# Reading side-chain swaps in an antibody against DNA polymerase III subunit chi

The starting design is an antibody Fv that sits across a helical stretch of DNA polymerase III subunit chi from Neisseriales and reaches the neighbouring strands and loops. Every statement about binding here rests on a computed score for a predicted structure, and nothing is measured.

Target sequence: MTQIDFYHHVADPAGFACRLAATVIRHGERLTVLLADEAALAGFDTRLWSFPPQGFVPHVRLDDPLAAETPVLLTTALPATPVTGVLLNLSLGEPANFTAYPRILEIVGEDDAQLARARDVARAYKRAGLDTTYHDMAGR

Starting design: VH: QVQLVQSGAEVKKPGASVKVSCKASGYRFRYSFMNWVRQAPGQGLEWMGEIALAGGSTYYDEKFQGRVTMTRDTSISTAYMELSRLRSDDTAVYYCARSKFLEDGSFDYWGQGTTVTVSS VL: DIQMTQSPSFLSASVGDRVTITCRASQSIYSYLAWYQQKPEKAPKRLIYKASNLASGVPSRFSGSGSGTEFTLTISSLQPEDFATYYCQQSKDRPTTFGQGTKLEIK

The predicted pose of the binder on its target:
Amino acid sequence: MTQIDFYHHVADPAGFACRLAATVIRHGERLTVLLADEAALAGFDTRLWSFPPQGFVPHVRLDDPLAAETPVLLTTALPATPVTGVLLNLSLGEPANFTAYPRILEIVGEDDAQLARARDVARAYKRAGLDTTYHDMAGR
Amino acid sequence: QVQLVQSGAEVKKPGASVKVSCKASGYRFRYSFMNWVRQAPGQGLEWMGEIALAGGSTYYDEKFQGRVTMTRDTSISTAYMELSRLRSDDTAVYYCARSKFLEDGSFDYWGQGTTVTVSS
Amino acid sequence: DIQMTQSPSFLSASVGDRVTITCRASQSIYSYLAWYQQKPEKAPKRLIYKASNLASGVPSRFSGSGSGTEFTLTISSLQPEDFATYYCQQSKDRPTTFGQGTKLEIK
Repeated sequence: MTQIDFYHHVADPAGFACRLAATVIRHGERLTVLLADEAALAGFDTRLWSFPPQGFVPHVRLDDPLAAETPVLLTTALPATPVTGVLLNLSLGEPANFTAYPRILEIVGEDDAQLARARDVARAYKRAGLDTTYHDMAGR
Repeated sequence: QVQLVQSGAEVKKPGASVKVSCKASGYRFRYSFMNWVRQAPGQGLEWMGEIALAGGSTYYDEKFQGRVTMTRDTSISTAYMELSRLRSDDTAVYYCARSKFLEDGSFDYWGQGTTVTVSS
Repeated sequence: DIQMTQSPSFLSASVGDRVTITCRASQSIYSYLAWYQQKPEKAPKRLIYKASNLASGVPSRFSGSGSGTEFTLTISSLQPEDFATYYCQQSKDRPTTFGQGTKLEIK
């Protein structure tokens, strides 16, 4: 059954996403990052390249020839066959076919729009009966 | 040290309105829902609706749609429930109850209750 | 709407007894079930959340079990302060709904 991890009260969602990516690959896992659109993907790609200081996070787009050898994959659309590993959802809603993924990470910033989005996404996971864990990141 | 403190008892005539307040302390007000639950004398608990304290969006039970308005003022950490066109069967104790943002939806803290009596 | 039915509606027991109260949902609510205790003239107090998790400050003689449509609150050894009315609540879907209550009285 899909495991959901919400990280909320996050002051800098993009920076936190970079730290999650680093942590996931440090534990030997693959990470797919779902972005809302191409502008968001370009912005996050830029942030990953400039992510200080603990080292480089290897990443490419999901359709890149190097995808099979790269631990972090970026996309705006999930393929029909679910990708392996952890999914980081940075899109505007719950992922299509989300119950097919073993683990999904959600990040919730502090503004009202992000809180509203998170509520709707969490409701979708709750209606599906998923195992959801909430991490309060206040002061972190 | 989470605490929900409600406004005092009210006596109203049929057709009037009542507005009950619920002041919160001991937590980050915006990061929760406020629920309103009533209990008529000798009866069980009846959920009326919720308000998301961050954005102010509401969801009301069908039974109260059109008569209930839930609001909040984040500057004073206070939620409000207003019930209009009161009837004698609206006589009840009205509770505010907190549910945490993104959690299971149970109510971890309750106000002390506000008795509203509707009589002619 | 999801209907919640408690049984029994009324229960008479002695201090030291083991008590079981059940709650049935009209459709699966997975584990989104909470138990509350209410004493006369007082607000409800949460005992159990998400079917089986003991709320902070609640004595360990209280326990919850079940999933899907059938749930149980157990008090392993009744104490004088446990005589109260007990409610279950489903929180899987809005409107969130309560059982009709179980009044537990001293025999």

Numbering is sequential along each chain. Antibody residues carry VH or VL, and all others belong to the target.

VH covers the early part of the helix. VH Y31, A54 and F101 gather around target L115, while VH F33, A52 and S57 meet target R119. VH R30 pairs with target D112, and VH L102 nestles against target F6, H8, A118 and Y134. VL takes the basic far end of the helix, where its first and third CDR loops touch target R123 and K126 through G129. This Fv is the first working design, and each variant is built on, and compared with, the working design of the moment.

## VH F101V and VH E103P

This pair of swaps is predicted to impair binding. In the working design's CDR-H3, VH F101 rests on target L115 and A118, and VH E103 lies against target Y134. The variant cannot be placed reliably, so its contacts are unknown. Valine may be too short to reach the helix, or proline may distort the loop. Neither swap is kept.

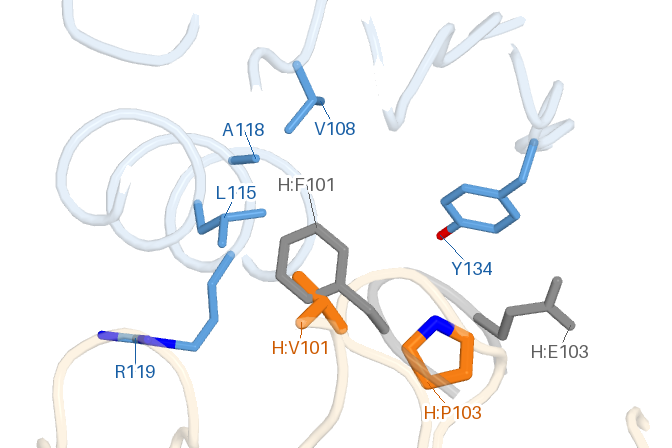
VH F101V and E103P near target L115, A118, R119 and Y134, with old side chains gray, new ones orange and target residues blue. Each close-up shows one of several predicted models, with close polar atoms joined by dashes; some don't hold up in repeat predictions, and the text doesn't count them.

## VL K92D

On its own, VL K92D is predicted to be highly damaging. The CDR-L3 lysine lies against target R127, and with aspartate the model finds no convincing arrangement for the complex. An acid beside an arginine looks attractive, but the lysine probably contributes through its long hydrocarbon stem, which aspartate lacks. The lysine stays.

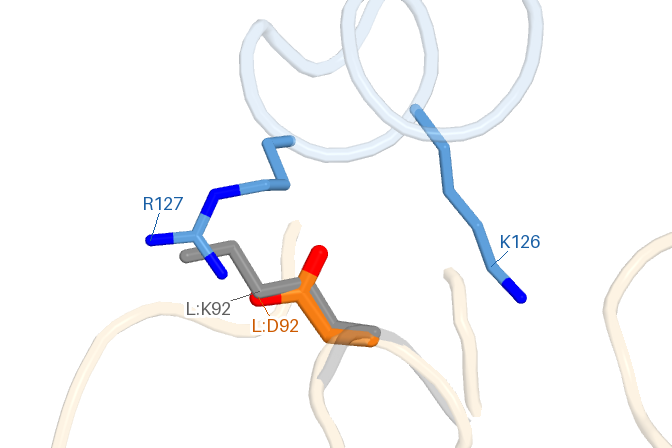
VL K92D, laid onto the earlier design's pose, beside target K126 and R127.

## VH R28L and VL K50L

The variant with these two leucines is far inferior by the score and is set aside. Beforehand, VH R28 in CDR-H1 only grazes target H9 and A138, and VL K50 in CDR-L2 has no lasting contact. Afterwards, the antibody's position is uncertain. Such sparse contacts do not explain so large a drop.

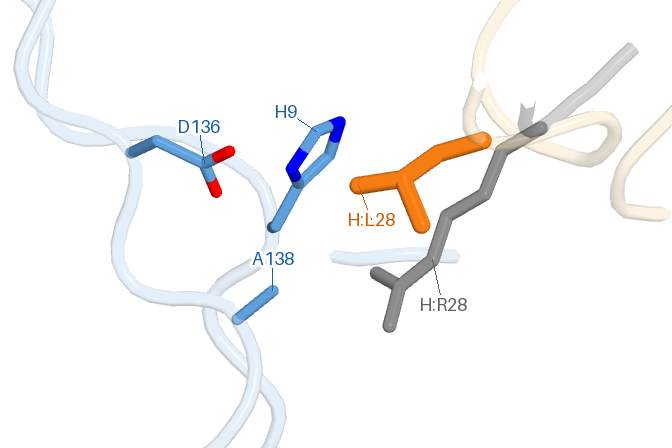
VH R28L with target H9, D136 and A138.

## VL Y30H and VL R94E

Together these swaps are predicted to be neutral. In CDR-L3, VL R94 holds a positive charge close to target R123, whereas glutamate forms salt bridges with both R123 and R127. In CDR-L1, tyrosine covers target A128 and G129, but histidine reaches only G129. Elsewhere, VH E50 gains a salt bridge to target R119, and VH D104 loses its backbone hydrogen bond to target K126. Gains and losses may cancel, and the working design is unchanged.

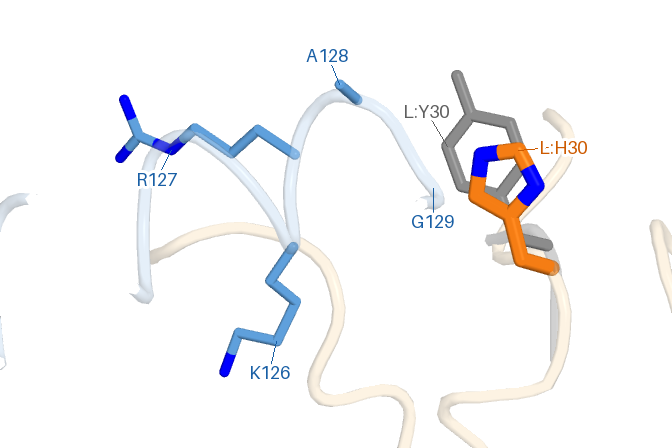
VL Y30H beside target K126 through G129.

## VH R30V and VL Y30S

Shortening both side chains is predicted to be harmful. VH R30, in CDR-H1, makes a salt bridge with target D112 and a hydrogen bond to the backbone of target E110, and a valine side chain can do neither. Serine removes the ring that covers target A128 and G129. With no dependable structure for the variant, either loss could be responsible. Both swaps are dropped.

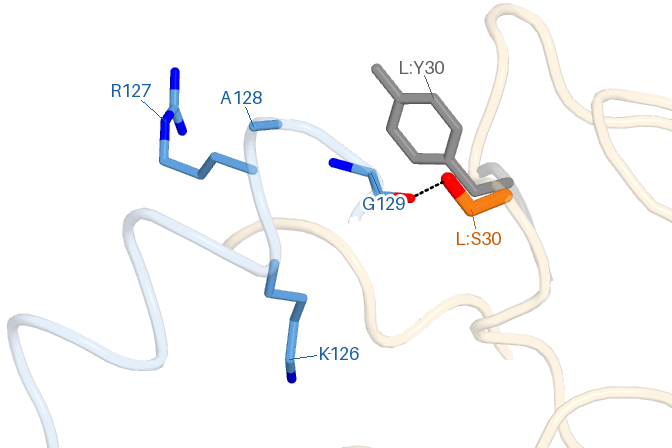
VL Y30S with target K126, R127, A128 and G129.

## VH D104N and VL Y32F

These two swaps are predicted to be strongly deleterious. Both original residues meet target K126: VH D104 in CDR-H3 through a backbone hydrogen bond, and VL Y32 in CDR-L1 through packing. The variant has no trustworthy placement. It lacks a negative charge and a hydroxyl, which may matter around the target's lysine, though their effects cannot be separated. The working design keeps both originals.

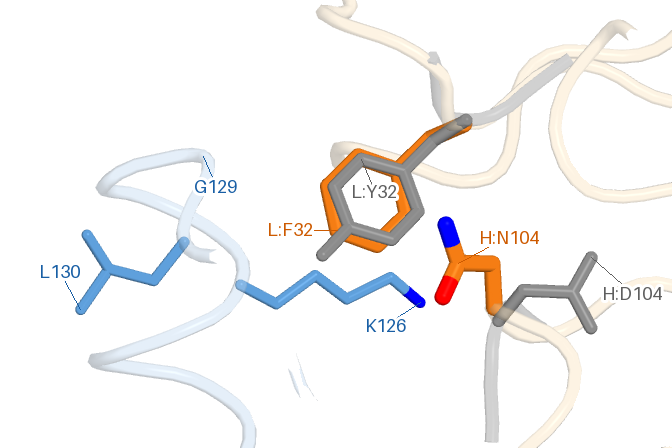
VL Y32F and VH D104N, laid onto the earlier design's pose, near target K126, G129 and L130.

## VL Y30F and VL R94E

This combination is predicted to be beneficial. Phenylalanine covers target A128 and G129 as tyrosine does, and glutamate replaces the like-charge encounter at target R123 with a salt bridge. The earlier histidine variant differs from this one only at VL position 30, which suggests that the larger, less polar ring suits the end of the helix better than histidine does. Neither swap is tested alone, so the gain belongs to the pair, and both enter the working design.

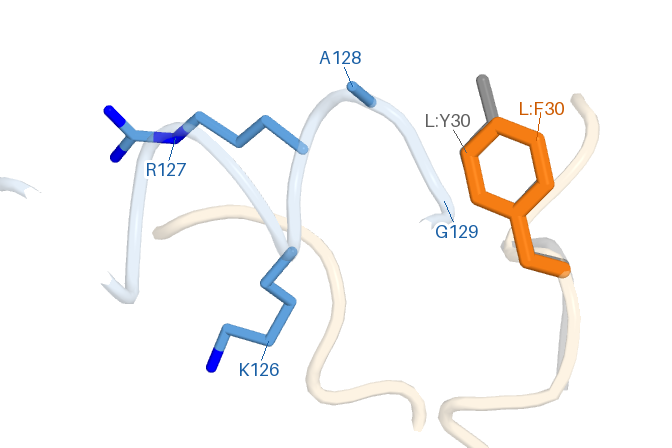
VL Y30F next to target K126 through G129.

## VH R28M and VH F33W

The two CDR-H1 swaps are predicted to be tolerated, with no clear gain. VH R28 brushes target H9 and E110, and methionine brushes only H9. Tryptophan leans on target R119 just as phenylalanine does, so the bigger ring appears to find nothing extra. Neither is carried forward.

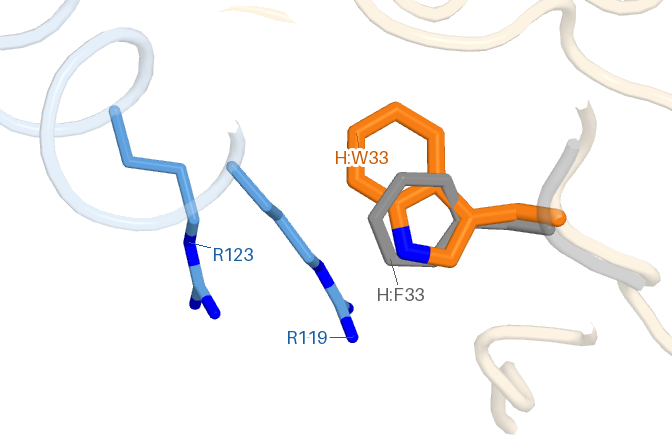
VH F33W with target R119 and R123.

## VH S57D and VL F30Y

By the score, this variant is about level with the working design. In CDR-H2, aspartate turns serine's hydrogen bond with target R119 into a salt bridge, while the restored tyrosine still covers target A128 and G129. The swaps may each matter little, or they may offset one another. A new salt bridge evidently does not guarantee a predicted gain, and the working design stands.

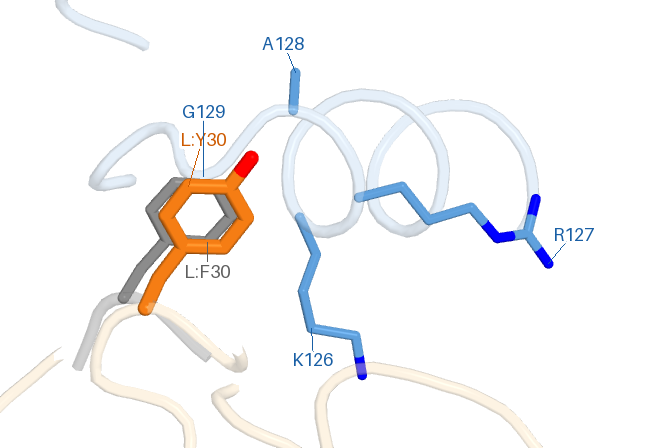
VL F30Y alongside target K126 through G129.

## VL F30Q and VL D93S

Making both swaps is predicted to impair binding severely. Glutamine takes the aromatic face away from target A128 and G129. Serine cannot keep the salt bridge that VL D93, in CDR-L3, makes with target R127 in the working design. Both are plausible costs, but the variant's modelled complex is too uncertain to inspect. It is discarded.

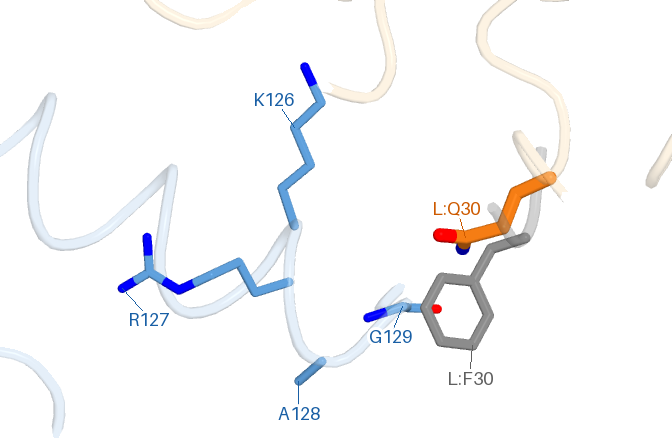
VL F30Q near target K126, R127, A128 and G129.

## VH R28N and VL K92E

This pair is predicted to be very harmful and is not retained. VH R28 has only glancing contact with target H9 and E110, while VL K92 lies along target R127. No reliable binding arrangement emerges after the swaps. The outcome echoes VL K92D and suggests that even a longer acid suits this position poorly, although the VH swap may contribute.

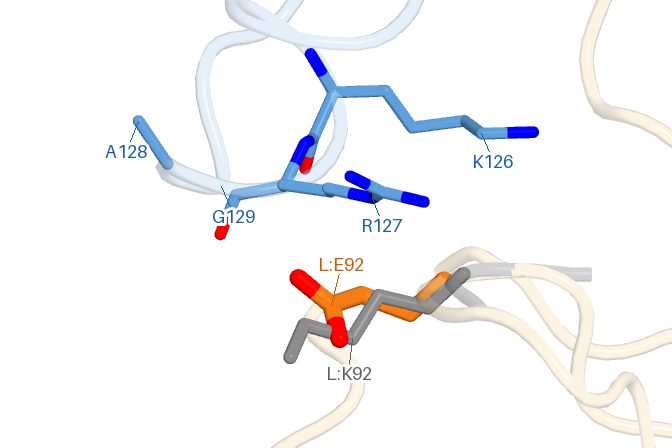
VL K92E with target K126 through G129.

## VL F30N

The single swap VL F30N is far inferior by the score. Phenylalanine's ring rests on target A128 and G129, and with asparagine the model no longer settles on a position for the antibody. Alanine and glycine leave the target's backbone accessible, and a broad ring probably covers that surface better than a small polar amide. Phenylalanine remains.

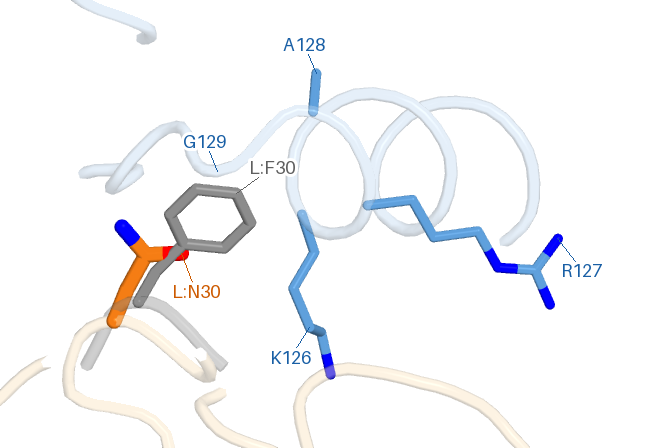
VL F30N beside target K126, R127, A128 and G129.

## VH A52L

Leucine at this CDR-H2 position is predicted to be highly advantageous. In the working design, alanine scarcely reaches target R119, whereas leucine presses against both A116 and R119. VL E94 also gains packing against target R123. The likely explanation is that leucine fills a gap beside the helix, where an alanine and the stem of an arginine offer nonpolar surface. The swap acts alone here, so it earns the credit, and it joins the working design.

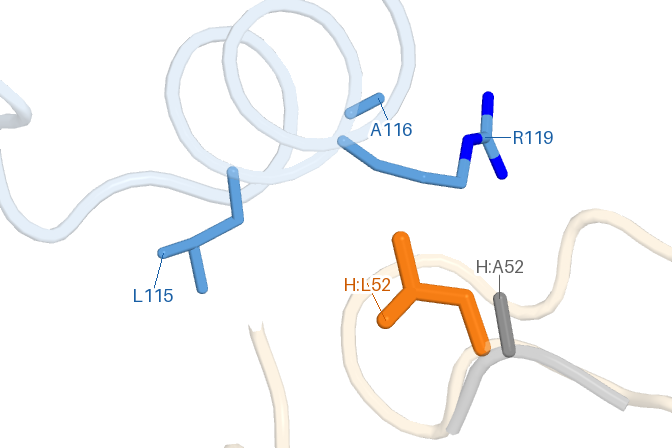
VH A52L with target L115, A116 and R119.

## VH S57D and VH F101L

These swaps together are predicted to improve binding. Where serine offers a hydrogen bond to target R119, aspartate both packs against it and forms a salt bridge. Leucine keeps phenylalanine's contacts with target L115 and R119. The charge pair is the visible difference, but VH S57D also appears in a neutral variant, so the fit of VH L101 or the presence of VH L52 may matter. Both swaps are kept.

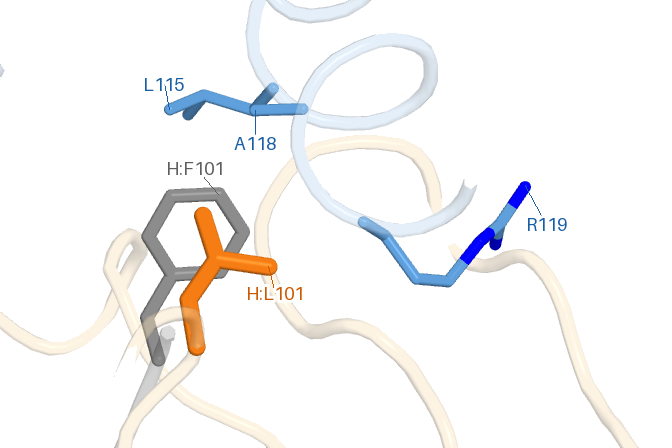
VH F101L near target L115, A118 and R119.

## The resulting design

The best design of the series carries VH A52L, S57D and F101L with VL Y30F and R94E. It is far superior to the start by the score, and its interface is predicted with confidence.

Final design: VH: QVQLVQSGAEVKKPGASVKVSCKASGYRFRYSFMNWVRQAPGQGLEWMGEILLAGGDTYYDEKFQGRVTMTRDTSISTAYMELSRLRSDDTAVYYCARSKLLEDGSFDYWGQGTTVTVSS VL: DIQMTQSPSFLSASVGDRVTITCRASQSIFSYLAWYQQKPEKAPKRLIYKASNLASGVPSRFSGSGSGTEFTLTISSLQPEDFATYYCQQSKDEPTTFGQGTKLEIK

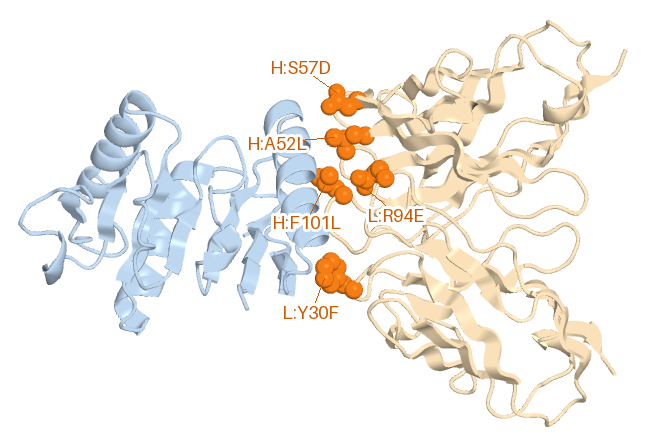
The whole final complex, with the target pale blue, the antibody pale orange and side chains that differ from the start as orange spheres.

## What this target wants from a binder

The predictions favor nonpolar packing along target L115, A116 and R119. Leucine at VH 52 has the clearest support, and either leucine or phenylalanine serves at VH 101. VH L102 against the target's strands and VH R30 at target D112 hold their contacts from start to final design, though neither is tested alone.

Around the target's arginines, the predictions favor acids at particular sites: VH D57 facing R119, VL D93 facing R127, and VL E94 between R123 and R127. The evidence for each comes from paired swaps. At the end of the helix, they favor phenylalanine or tyrosine at VL 30 over target A128 and G129, with VL Y32 and VH D104 retained around target K126.

They disfavor small or amide side chains at VL 30, valine at VH 101 combined with proline at VH 103, and leucines placed together at VH 28 and VL 50. They also disfavor an acid at VL 92, where lysine is preferred even beside an arginine. On this basic surface, the predicted value of a negative charge depends on where it sits and what packing it replaces.